# Fitting a helical minibinder to the strands of a DUF1508 protein

The face of a β-sheet poses an awkward chemical problem. Greasy side chains such as valine lie close to charged ones such as glutamate and lysine, while the neighbouring loops expose polar backbone. A binder has to cover the nonpolar patches without stranding a polar group away from both water and a partner.

Here the target is a DUF1508 domain-containing protein from Alphaproteobacteria, and the binder is a helical miniprotein of 81 residues. All structures and binding effects below are computed, and none is measured.

Target sequence: MKHRDIEYTLVQGVGRHIWKWSVVLDGSPSATGQTMTKAEAVSEAERAIDRALALKKIRLVSPKAEGSGKGTS

Starting binder: SLKKKMLKIMSSKEFKKFSPSEQSIILSVYFNLYEDVQDGMSAKELRKAFRRYLKSIEDDTSKKARKFLRKLAIKLIKENQ

The two are predicted to dock like this:
């Protein structure tokens, strides 16, 4: 699965309803986590990618098409 | 030891033939099974867990990638009996 050209992977854990996510940079897992639902794992993985890109000062790409992040009314 | 095992996987000729996406998935599944070993799961429990992991990724991987993972899993489980 990809977000902003960065690969991430989900697997379902054993013995519990656990979803494990990992973000791979340079051929190794650089950020990982666990959640109770697949949707939460996707959201956390995407946020981890956004943080990694922001730390590299690549915030020039705005996801404005997703729309609702900052409404002024 | 996890880093040594993952570096050995990454250097293999068979691994290098997989796409970048499949390579990421292979390493992720191996990592998760390795953690289950460290948590003290029995060989039977590890095989059950591995089947579940393969099912989680079956739509995103080739049969060759899953076969390669089976070889890795068998070796990992045997080494930790």
């Amino acid at each position: 699965m990809k977000h902003r050209d960065i690969e991430y992977t989900l697997v379902q854990g054993v013995g519990r309803h656990i979803w494990k996510w990992s973000v791979v940079l340079d051929g190794s897992p650089s950020a990982t986590g666990q959640t109770m639902t697949k949707a939460e794992a996707v959201s956390e993985a995407e946020r981890a990618i956004d943080r990694a890109l922001a730390l590299k000062k690549i915030r020039l790409v705005s996801p404005k098409a997703e729309g609702s992040g900052k409404g002024t009314s | 030891s996890l880093k040594k095992k993952m570096l050995k996987i990454m250097s293999s000729k068979e691994f290098k033939k997989f796409s970048p996406s499949e390579q990421s998935i292979i390493l992720s599944v191996y990592f998760n099974l390795y953690e289950d070993v460290q948590d003290g799961m029995s060989a039977k429990e590890l095989r059950k867990a591995f089947r579940r992991y393969l099912k989680s990724i079956e739509d995103d991987t080739s049969k060759k990638a899953r076969k390669f993972l089976r070889k890795l899993a068998i070796k990992l489980i045997k080494e930790n009996q």

Initially, the binder's helix 3 lies against target Glu7, Thr9 and Ser22. Its helix 4 covers target Val11 to Gly13, and its helix 1 reaches target Gly27 and Pro29. Each design edits the parent sequence, meaning the best binder so far, and is compared with it. Edited positions always belong to the binder.

## Ser24 to Thr, Val29 to Trp

Changing Ser24 to Thr and Val29 to Trp greatly loosens the predicted hold on the target. In the parent, Ser24 rests against target Glu7 and Val29 grazes target Val11. The edited binder has no reliable placement, so its contacts are unknown. Added bulk may crowd the sheet, but either edit could be responsible.

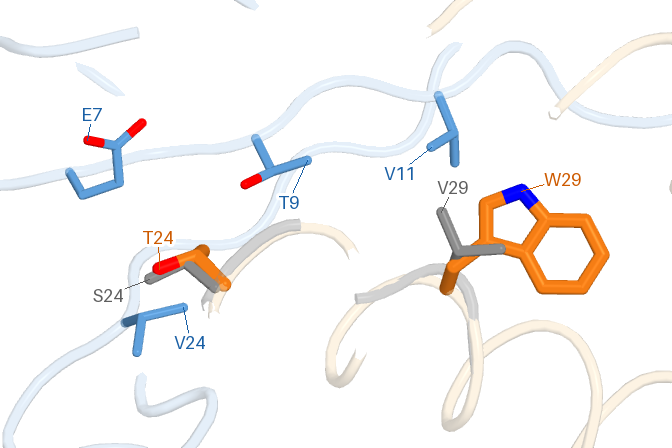
Ser24 to Thr and Val29 to Trp, overlaid on the parent's pose near target Glu7, Thr9, Val11 and Val24, with old side chains gray, new ones orange and target residues blue. Only one of the repeated predictions is pictured each time, with dashes for its possible hydrogen bonds; the description keeps to bonds found in a majority of the models.

## Asn32 to Tyr, Tyr53 to Trp

With Tyr replacing Asn32 and Trp replacing Tyr53, predicted binding is much weaker. Asn32 only brushes target Val11 and Lys20, whereas Tyr53 lies across target Val11, Gln12 and Gly13. No trustworthy complex emerges, perhaps because the larger indole cannot sit where the tyrosine does.

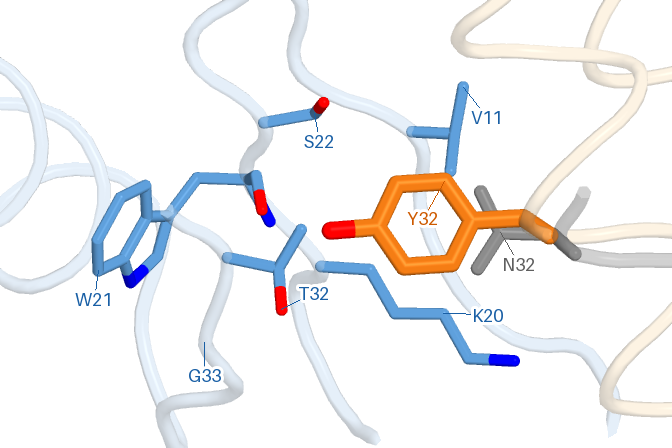
Asn32 to Tyr near target Val11, Lys20, Trp21, Ser22 and Thr32.

## Val29 to Leu, Ala49 to Leu

Putting Leu in place of both Val29 and Ala49 is a large predicted setback. The original residues skim target Val11 and Val14, respectively. Leucine is a natural partner for valine, yet the binding arrangement becomes uncertain, so light contact need not mean spare room.

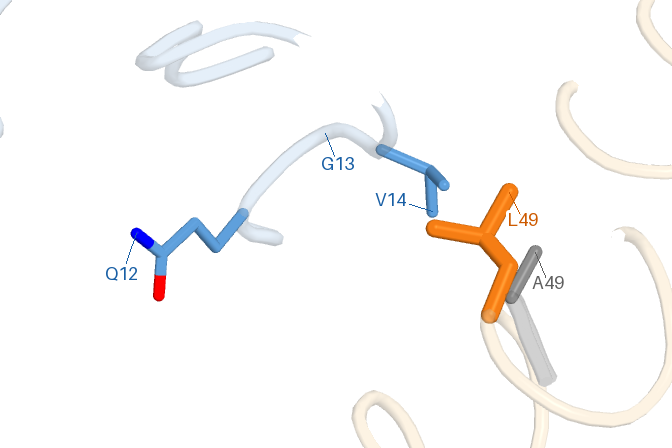
Ala49 to Leu, overlaid on the parent's pose near target Gln12, Gly13 and Val14.

## Asn32 to Gln, Tyr53 to Asn

Asn32 to Gln and Tyr53 to Asn make the modelled grip far looser. No dependable pose remains to inspect, but a small amide is probably a poor substitute for the ring covering target Val11 to Gly13.

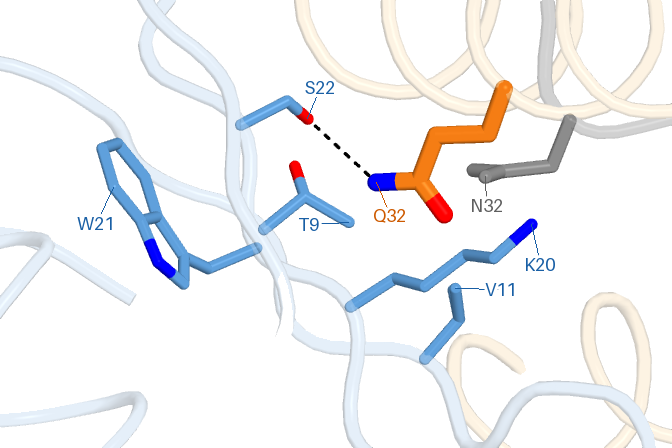
Asn32 to Gln near target Thr9, Val11, Lys20, Trp21 and Ser22.

## Met41 to Phe, Tyr53 to His

With Met41 changed to Phe and Tyr53 to His, binding is predicted to be weaker. Met41 sits in a binder loop without lasting target contact, which casts suspicion on the smaller, more polar ring at 53. The placement is too uncertain to check this.

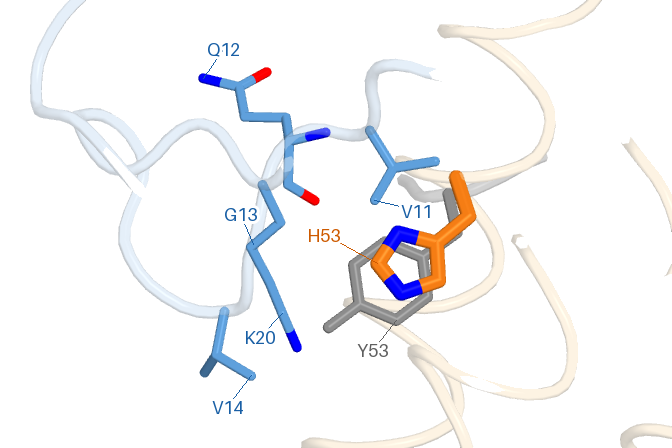
Tyr53 to His near target Val11, Gln12, Gly13, Val14 and Lys20.

## Ala49 to His, Tyr53 to Phe

Ala49 to His with Tyr53 to Phe amounts to a major computed setback, again without a clear pose. Phenylalanine keeps the ring and removes only the hydroxyl. That hydroxyl may matter, or histidine may fit poorly beside target Val14.

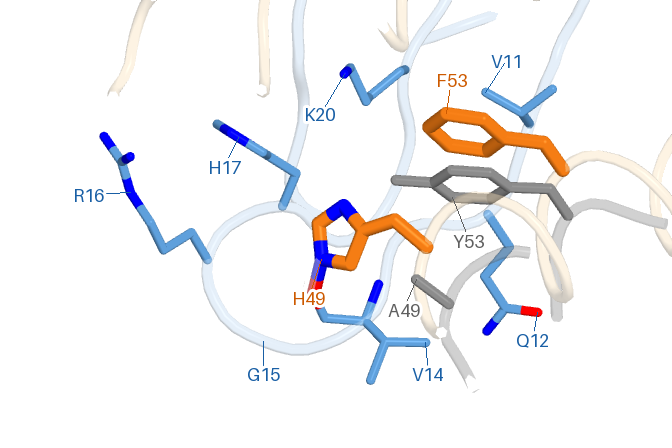
Ala49 to His and Tyr53 to Phe near target Val11, Gln12, Val14, His17 and Lys20.

## Asp36 to Trp, Tyr53 to Leu

Swapping Asp36 for Trp and Tyr53 for Leu sharply loosens the predicted hold. This removes a negative charge at the fringe of target Lys20 and the flat ring over target Val11. Either loss could hurt, and the new contacts cannot be resolved.

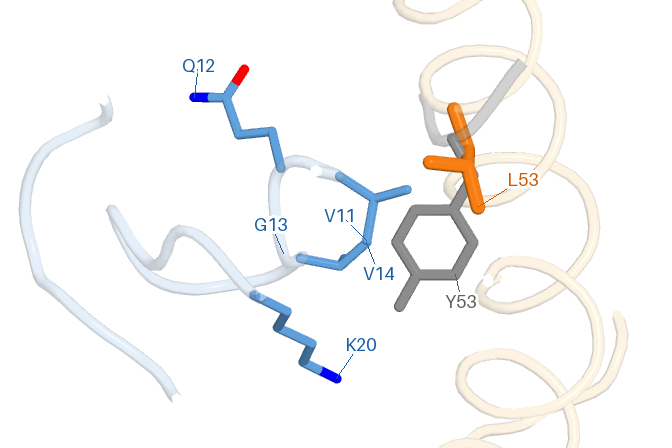
Tyr53 to Leu, overlaid on the parent's pose near target Val11, Gln12, Gly13 and Lys20.

## Ser21 to Trp, Ile25 to Tyr

With Trp for Ser21 and Tyr for Ile25, expected binding is far weaker. In the parent, Ser21 hydrogen-bonds to target Glu7 and Ile25 leans on target Thr9. The design finds no convincing placement, possibly because two large rings overwhelm this polar patch. The starting binder remains the parent sequence.

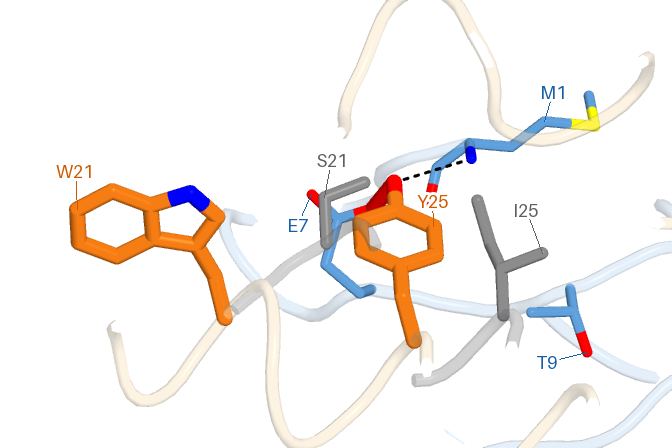
Ser21 to Trp and Ile25 to Tyr near target Met1, Glu7 and Thr9.

## Ser28 to Ala, Phe31 to Tyr

Ser28 to Ala with Phe31 to Tyr is a predicted improvement. Ala28 gives up serine's hydrogen bond to target Ser22 but stays against target Thr9. Tyr31 settles onto target Pro29 and Thr32, where phenylalanine made no consistent contact.

Alanine favors helices, and aromatic rings stack well on proline, so either edit could supply the gain. Both enter the parent sequence.

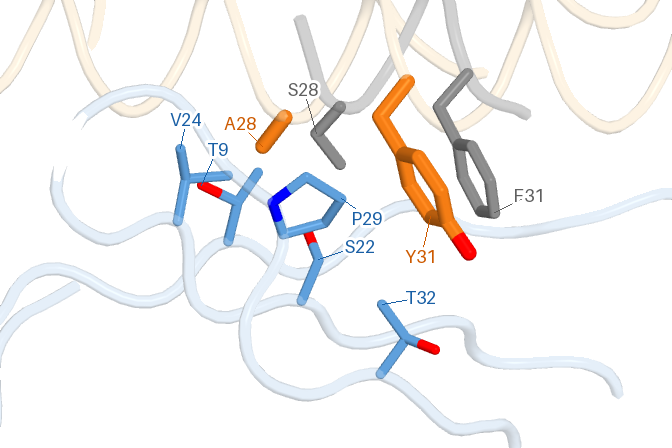
Ser28 to Ala and Phe31 to Tyr near target Thr9, Ser22, Val24, Pro29 and Thr32.

## Ile25 to Val, Tyr53 to Lys

Ile25 to Val and Tyr53 to Lys leave the computed hold much looser. In the current parent, Ile25 touches target Glu7, while Tyr53 covers target Val11 and hydrogen-bonds to target Lys20. A lysine at 53 would bring a like charge toward that partner, although the lack of a credible pose leaves this an inference.

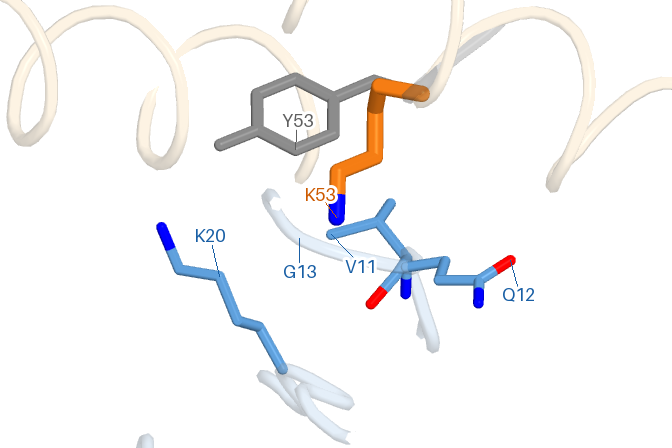
Tyr53 to Lys, overlaid on the parent's pose near target Val11, Gln12, Gly13 and Lys20.

## Ile25 to Asn, Asn32 to Phe

With Ile25 changed to Asn and Asn32 to Phe, predicted binding is stronger. Asn25 trades isoleucine's contact with target Glu7 for a hydrogen bond to target Thr9. Phe32 turns a glancing contact into broad packing on target Val11, Lys20, Trp21, Ser22 and Thr32. Elsewhere, binder Ser24 takes over from binder Leu27 against target Val24, and helix 4 gains contact with target Gln12 and Val14.

The pair seems to match each patch better, with an amide beside a hydroxyl and a ring over valine and lysine's hydrocarbon stem. Their contributions cannot be separated, and both are carried forward.

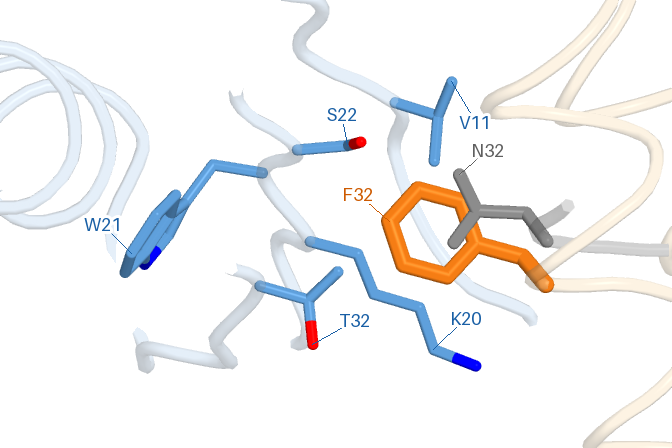
Asn32 to Phe near target Val11, Lys20, Trp21, Ser22 and Thr32.

## Pro20 to Ala, Ser56 to Tyr

Pro20 to Ala with Ser56 to Tyr is a large predicted setback. Ala20 just reaches target Glu7. Ser56 touches target Val11 and hydrogen-bonds to the backbone of target Gln12, and tyrosine still engages both residues while adding target Trp19.

However, binder Arg52 loses target Val14, and binder Tyr53 loses target Gln12. The ring may displace helix 4, or removing proline may alter helix 3.

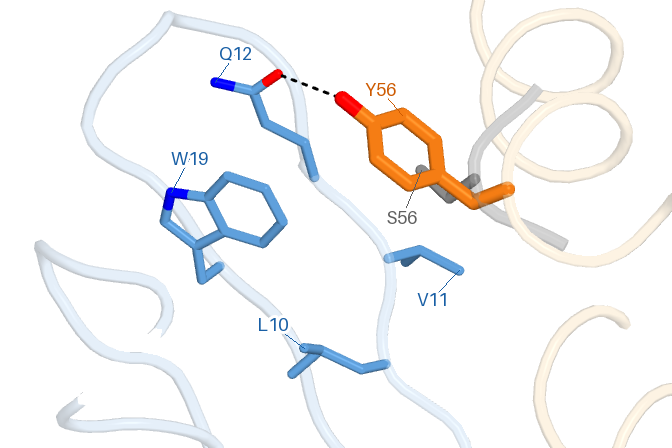
Ser56 to Tyr near target Leu10, Val11, Gln12 and Trp19.

## Ala28 to Asn

Ala28 to Asn loosens the modelled hold. Where alanine simply touches target Thr9, asparagine hydrogen-bonds to target Thr9 and Ser22 and reaches target Val24. Meanwhile, binder Ser24 parts from target Val24, and binder Tyr53 from target Gln12. The new bonds apparently fail to repay the cost of taking an amide out of water and fitting it in.

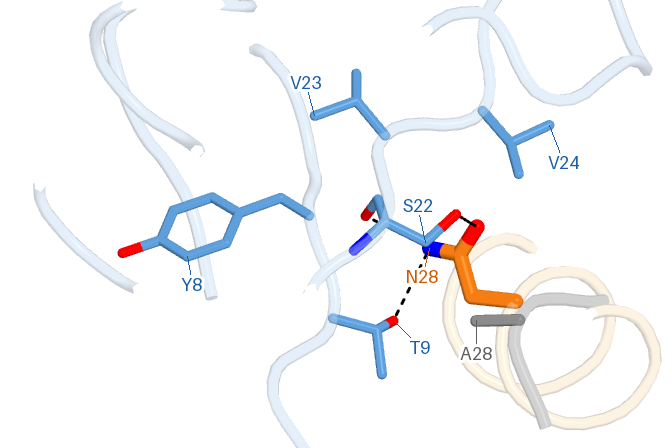
Ala28 to Asn near target Thr9, Ser22 and Val24.

## Met10 to Arg

With Arg in place of Met10, binding is predicted to be stronger. Arginine keeps methionine's contact with target Gly27 and adds a hydrogen bond to its backbone, although binder Arg52 slips off target Val14. A long side chain with a hydrogen-bond donor at its tip plausibly suits this loop. Arg10 joins the parent sequence.

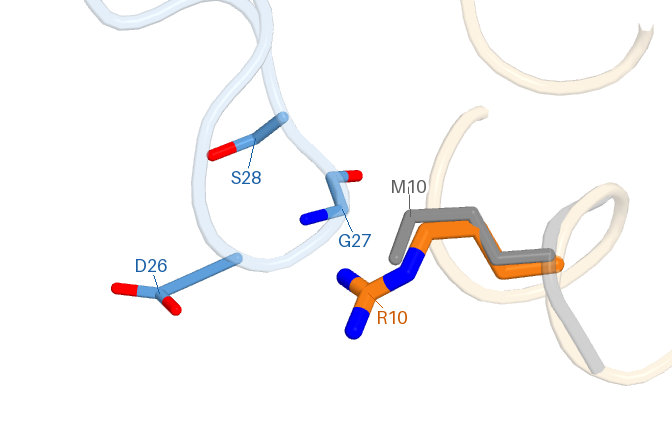
Met10 to Arg near target Asp26, Gly27 and Ser28.

## Asp36 to Tyr, Tyr53 to Thr

Asp36 to Tyr with Tyr53 to Thr is a severe computed setback. In this parent, Asp36 forms a salt bridge with target Lys20. Tyr36 instead lies against that lysine and target Val14, hydrogen-bonding to the latter's backbone. Thr53 keeps target Val11 but loses target Gln12 and the hydrogen bond to target Lys20.

Binder Glu35 picks up a salt bridge to the lysine, and binder Lys48 leaves target Val14. The rearranged contacts seem a poor replacement for the original pair.

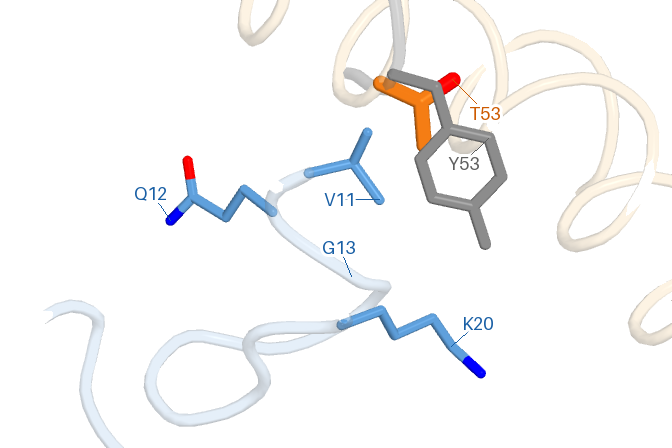
Tyr53 to Thr near target Val11, Gln12, Gly13 and Lys20.

## Ala49 to Gln

Ala49 to Gln leaves the predicted hold about the same. Glutamine rests on target Val14 and hydrogen-bonds to its backbone, where alanine hardly reaches. Neighbouring contacts grow too, but binder Ser21 loses its bond to target Glu7. Gains and losses may cancel, and the parent keeps Ala49.

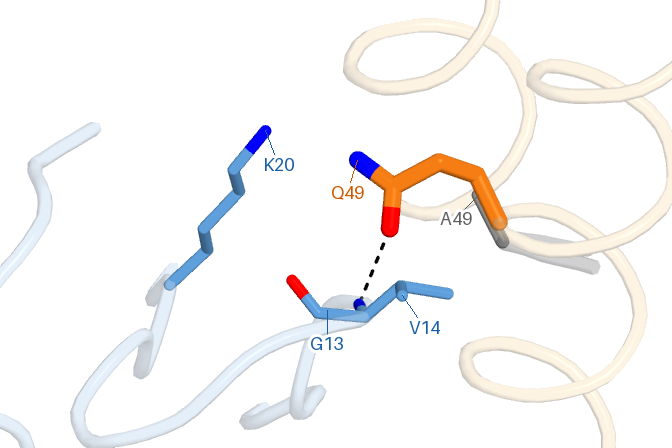
Ala49 to Gln near target Gly13, Val14 and Lys20.

## Ser24 to Ala, Val29 to Thr

With Ala for Ser24 and Thr for Val29, expected binding is stronger. Ala24 stays against target Glu7 but lets go of target Val24. Thr29 grazes target Val11, as valine does, and also target Thr9. Binder Asn25 gains a hydrogen bond to target Glu7, while binder Arg10 loses its backbone bond to target Gly27.

Helix 3 may be seating itself better, though neither edit can be credited alone. Both are kept.

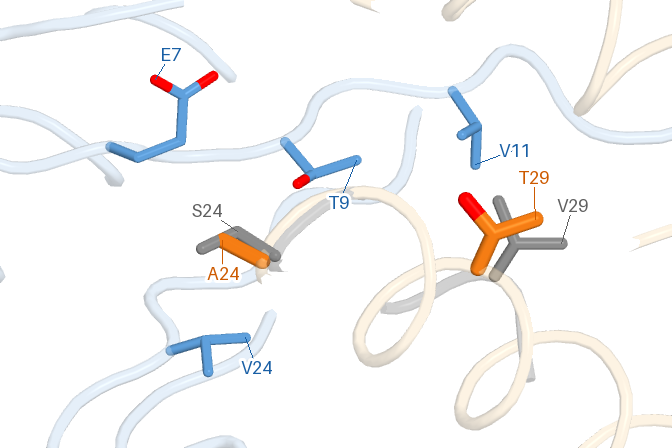
Ser24 to Ala and Val29 to Thr near target Glu7, Thr9, Val11 and Val24.

## Ala24 to Leu

Ala24 to Leu is a large predicted setback. Leucine keeps the contact with target Glu7 and adds target Val24, so the contacts alone do not explain the result. Extra hydrocarbon may crowd the glutamate or shield it from water.

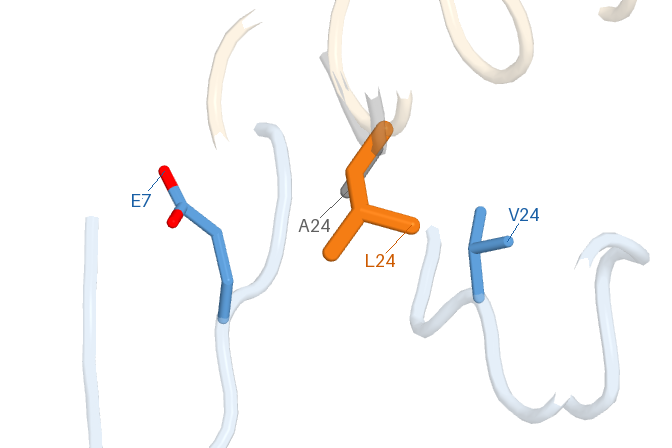
Ala24 to Leu near target Glu7 and Val24.

## Asn25 to Asp, Asp36 to Glu

Asn25 to Asp and Asp36 to Glu greatly loosen the modelled grip, leaving no reliable pose. Asn25 hydrogen-bonds to target Glu7 and Thr9, and aspartate would replace its donor group with a charge that repels the glutamate. The longer Glu36 might also disturb the salt bridge to target Lys20.

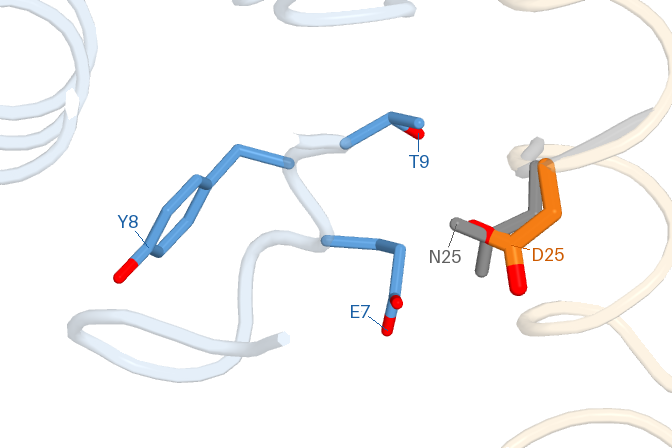
Asn25 to Asp, overlaid on the parent's pose near target Glu7, Tyr8 and Thr9.

## What this target wants from a binder

The best design combines Met10 to Arg, Ser24 to Ala, Ile25 to Asn, Ser28 to Ala, Val29 to Thr, Phe31 to Tyr and Asn32 to Phe. It is predicted to bind far better than the starting binder, with a confidently modelled interface.

Final binder: SLKKKMLKIRSSKEFKKFSPSEQANILATYYFLYEDVQDGMSAKELRKAFRRYLKSIEDDTSKKARKFLRKLAIKLIKENQ

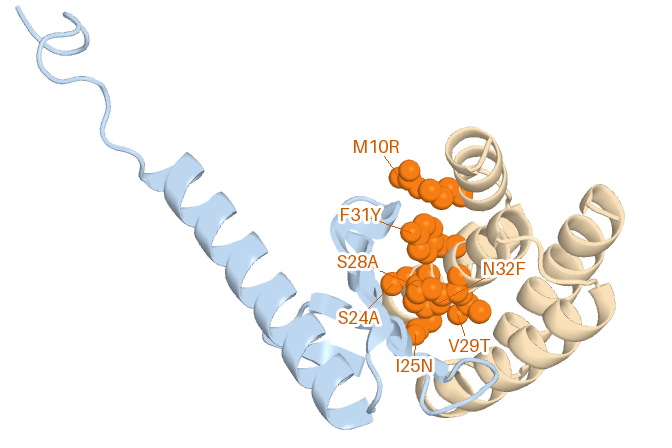
The final complex, with the target pale blue, the binder pale orange and side chains that differ from the start shown as orange spheres.

The predictions favor a compact face on binder helix 3, with alanine at 24 and 28 and a modest side chain at 29. Binder Ser21 and Asn25 provide neutral hydrogen-bond donors for target Glu7, and Asn25 also bonds to target Thr9. Farther along, rings are favored: binder Tyr31 on target Pro29 and Thr32, and binder Phe32 across target Val11 and Lys20 to Ser22.

Target Lys20 is met by binder Asp36 and Tyr53, and that tyrosine also covers target Val11 and Gln12. Every design that replaces it fares worse, though always alongside a second edit. At the margins, binder Arg52 and Ser56 bond to the target backbone at Gly13 and Gln12, and binder Met6 and Arg10 lie against target Pro29 and Gly27.

The predictions discourage leucine at binder position 24 and asparagine at 28. Less directly, they argue against large rings at 21, 25, 29 and 56 and a negative charge at 25. Above all, they favor matching size and polarity to each patch, since extra contacts here often bring no predicted gain.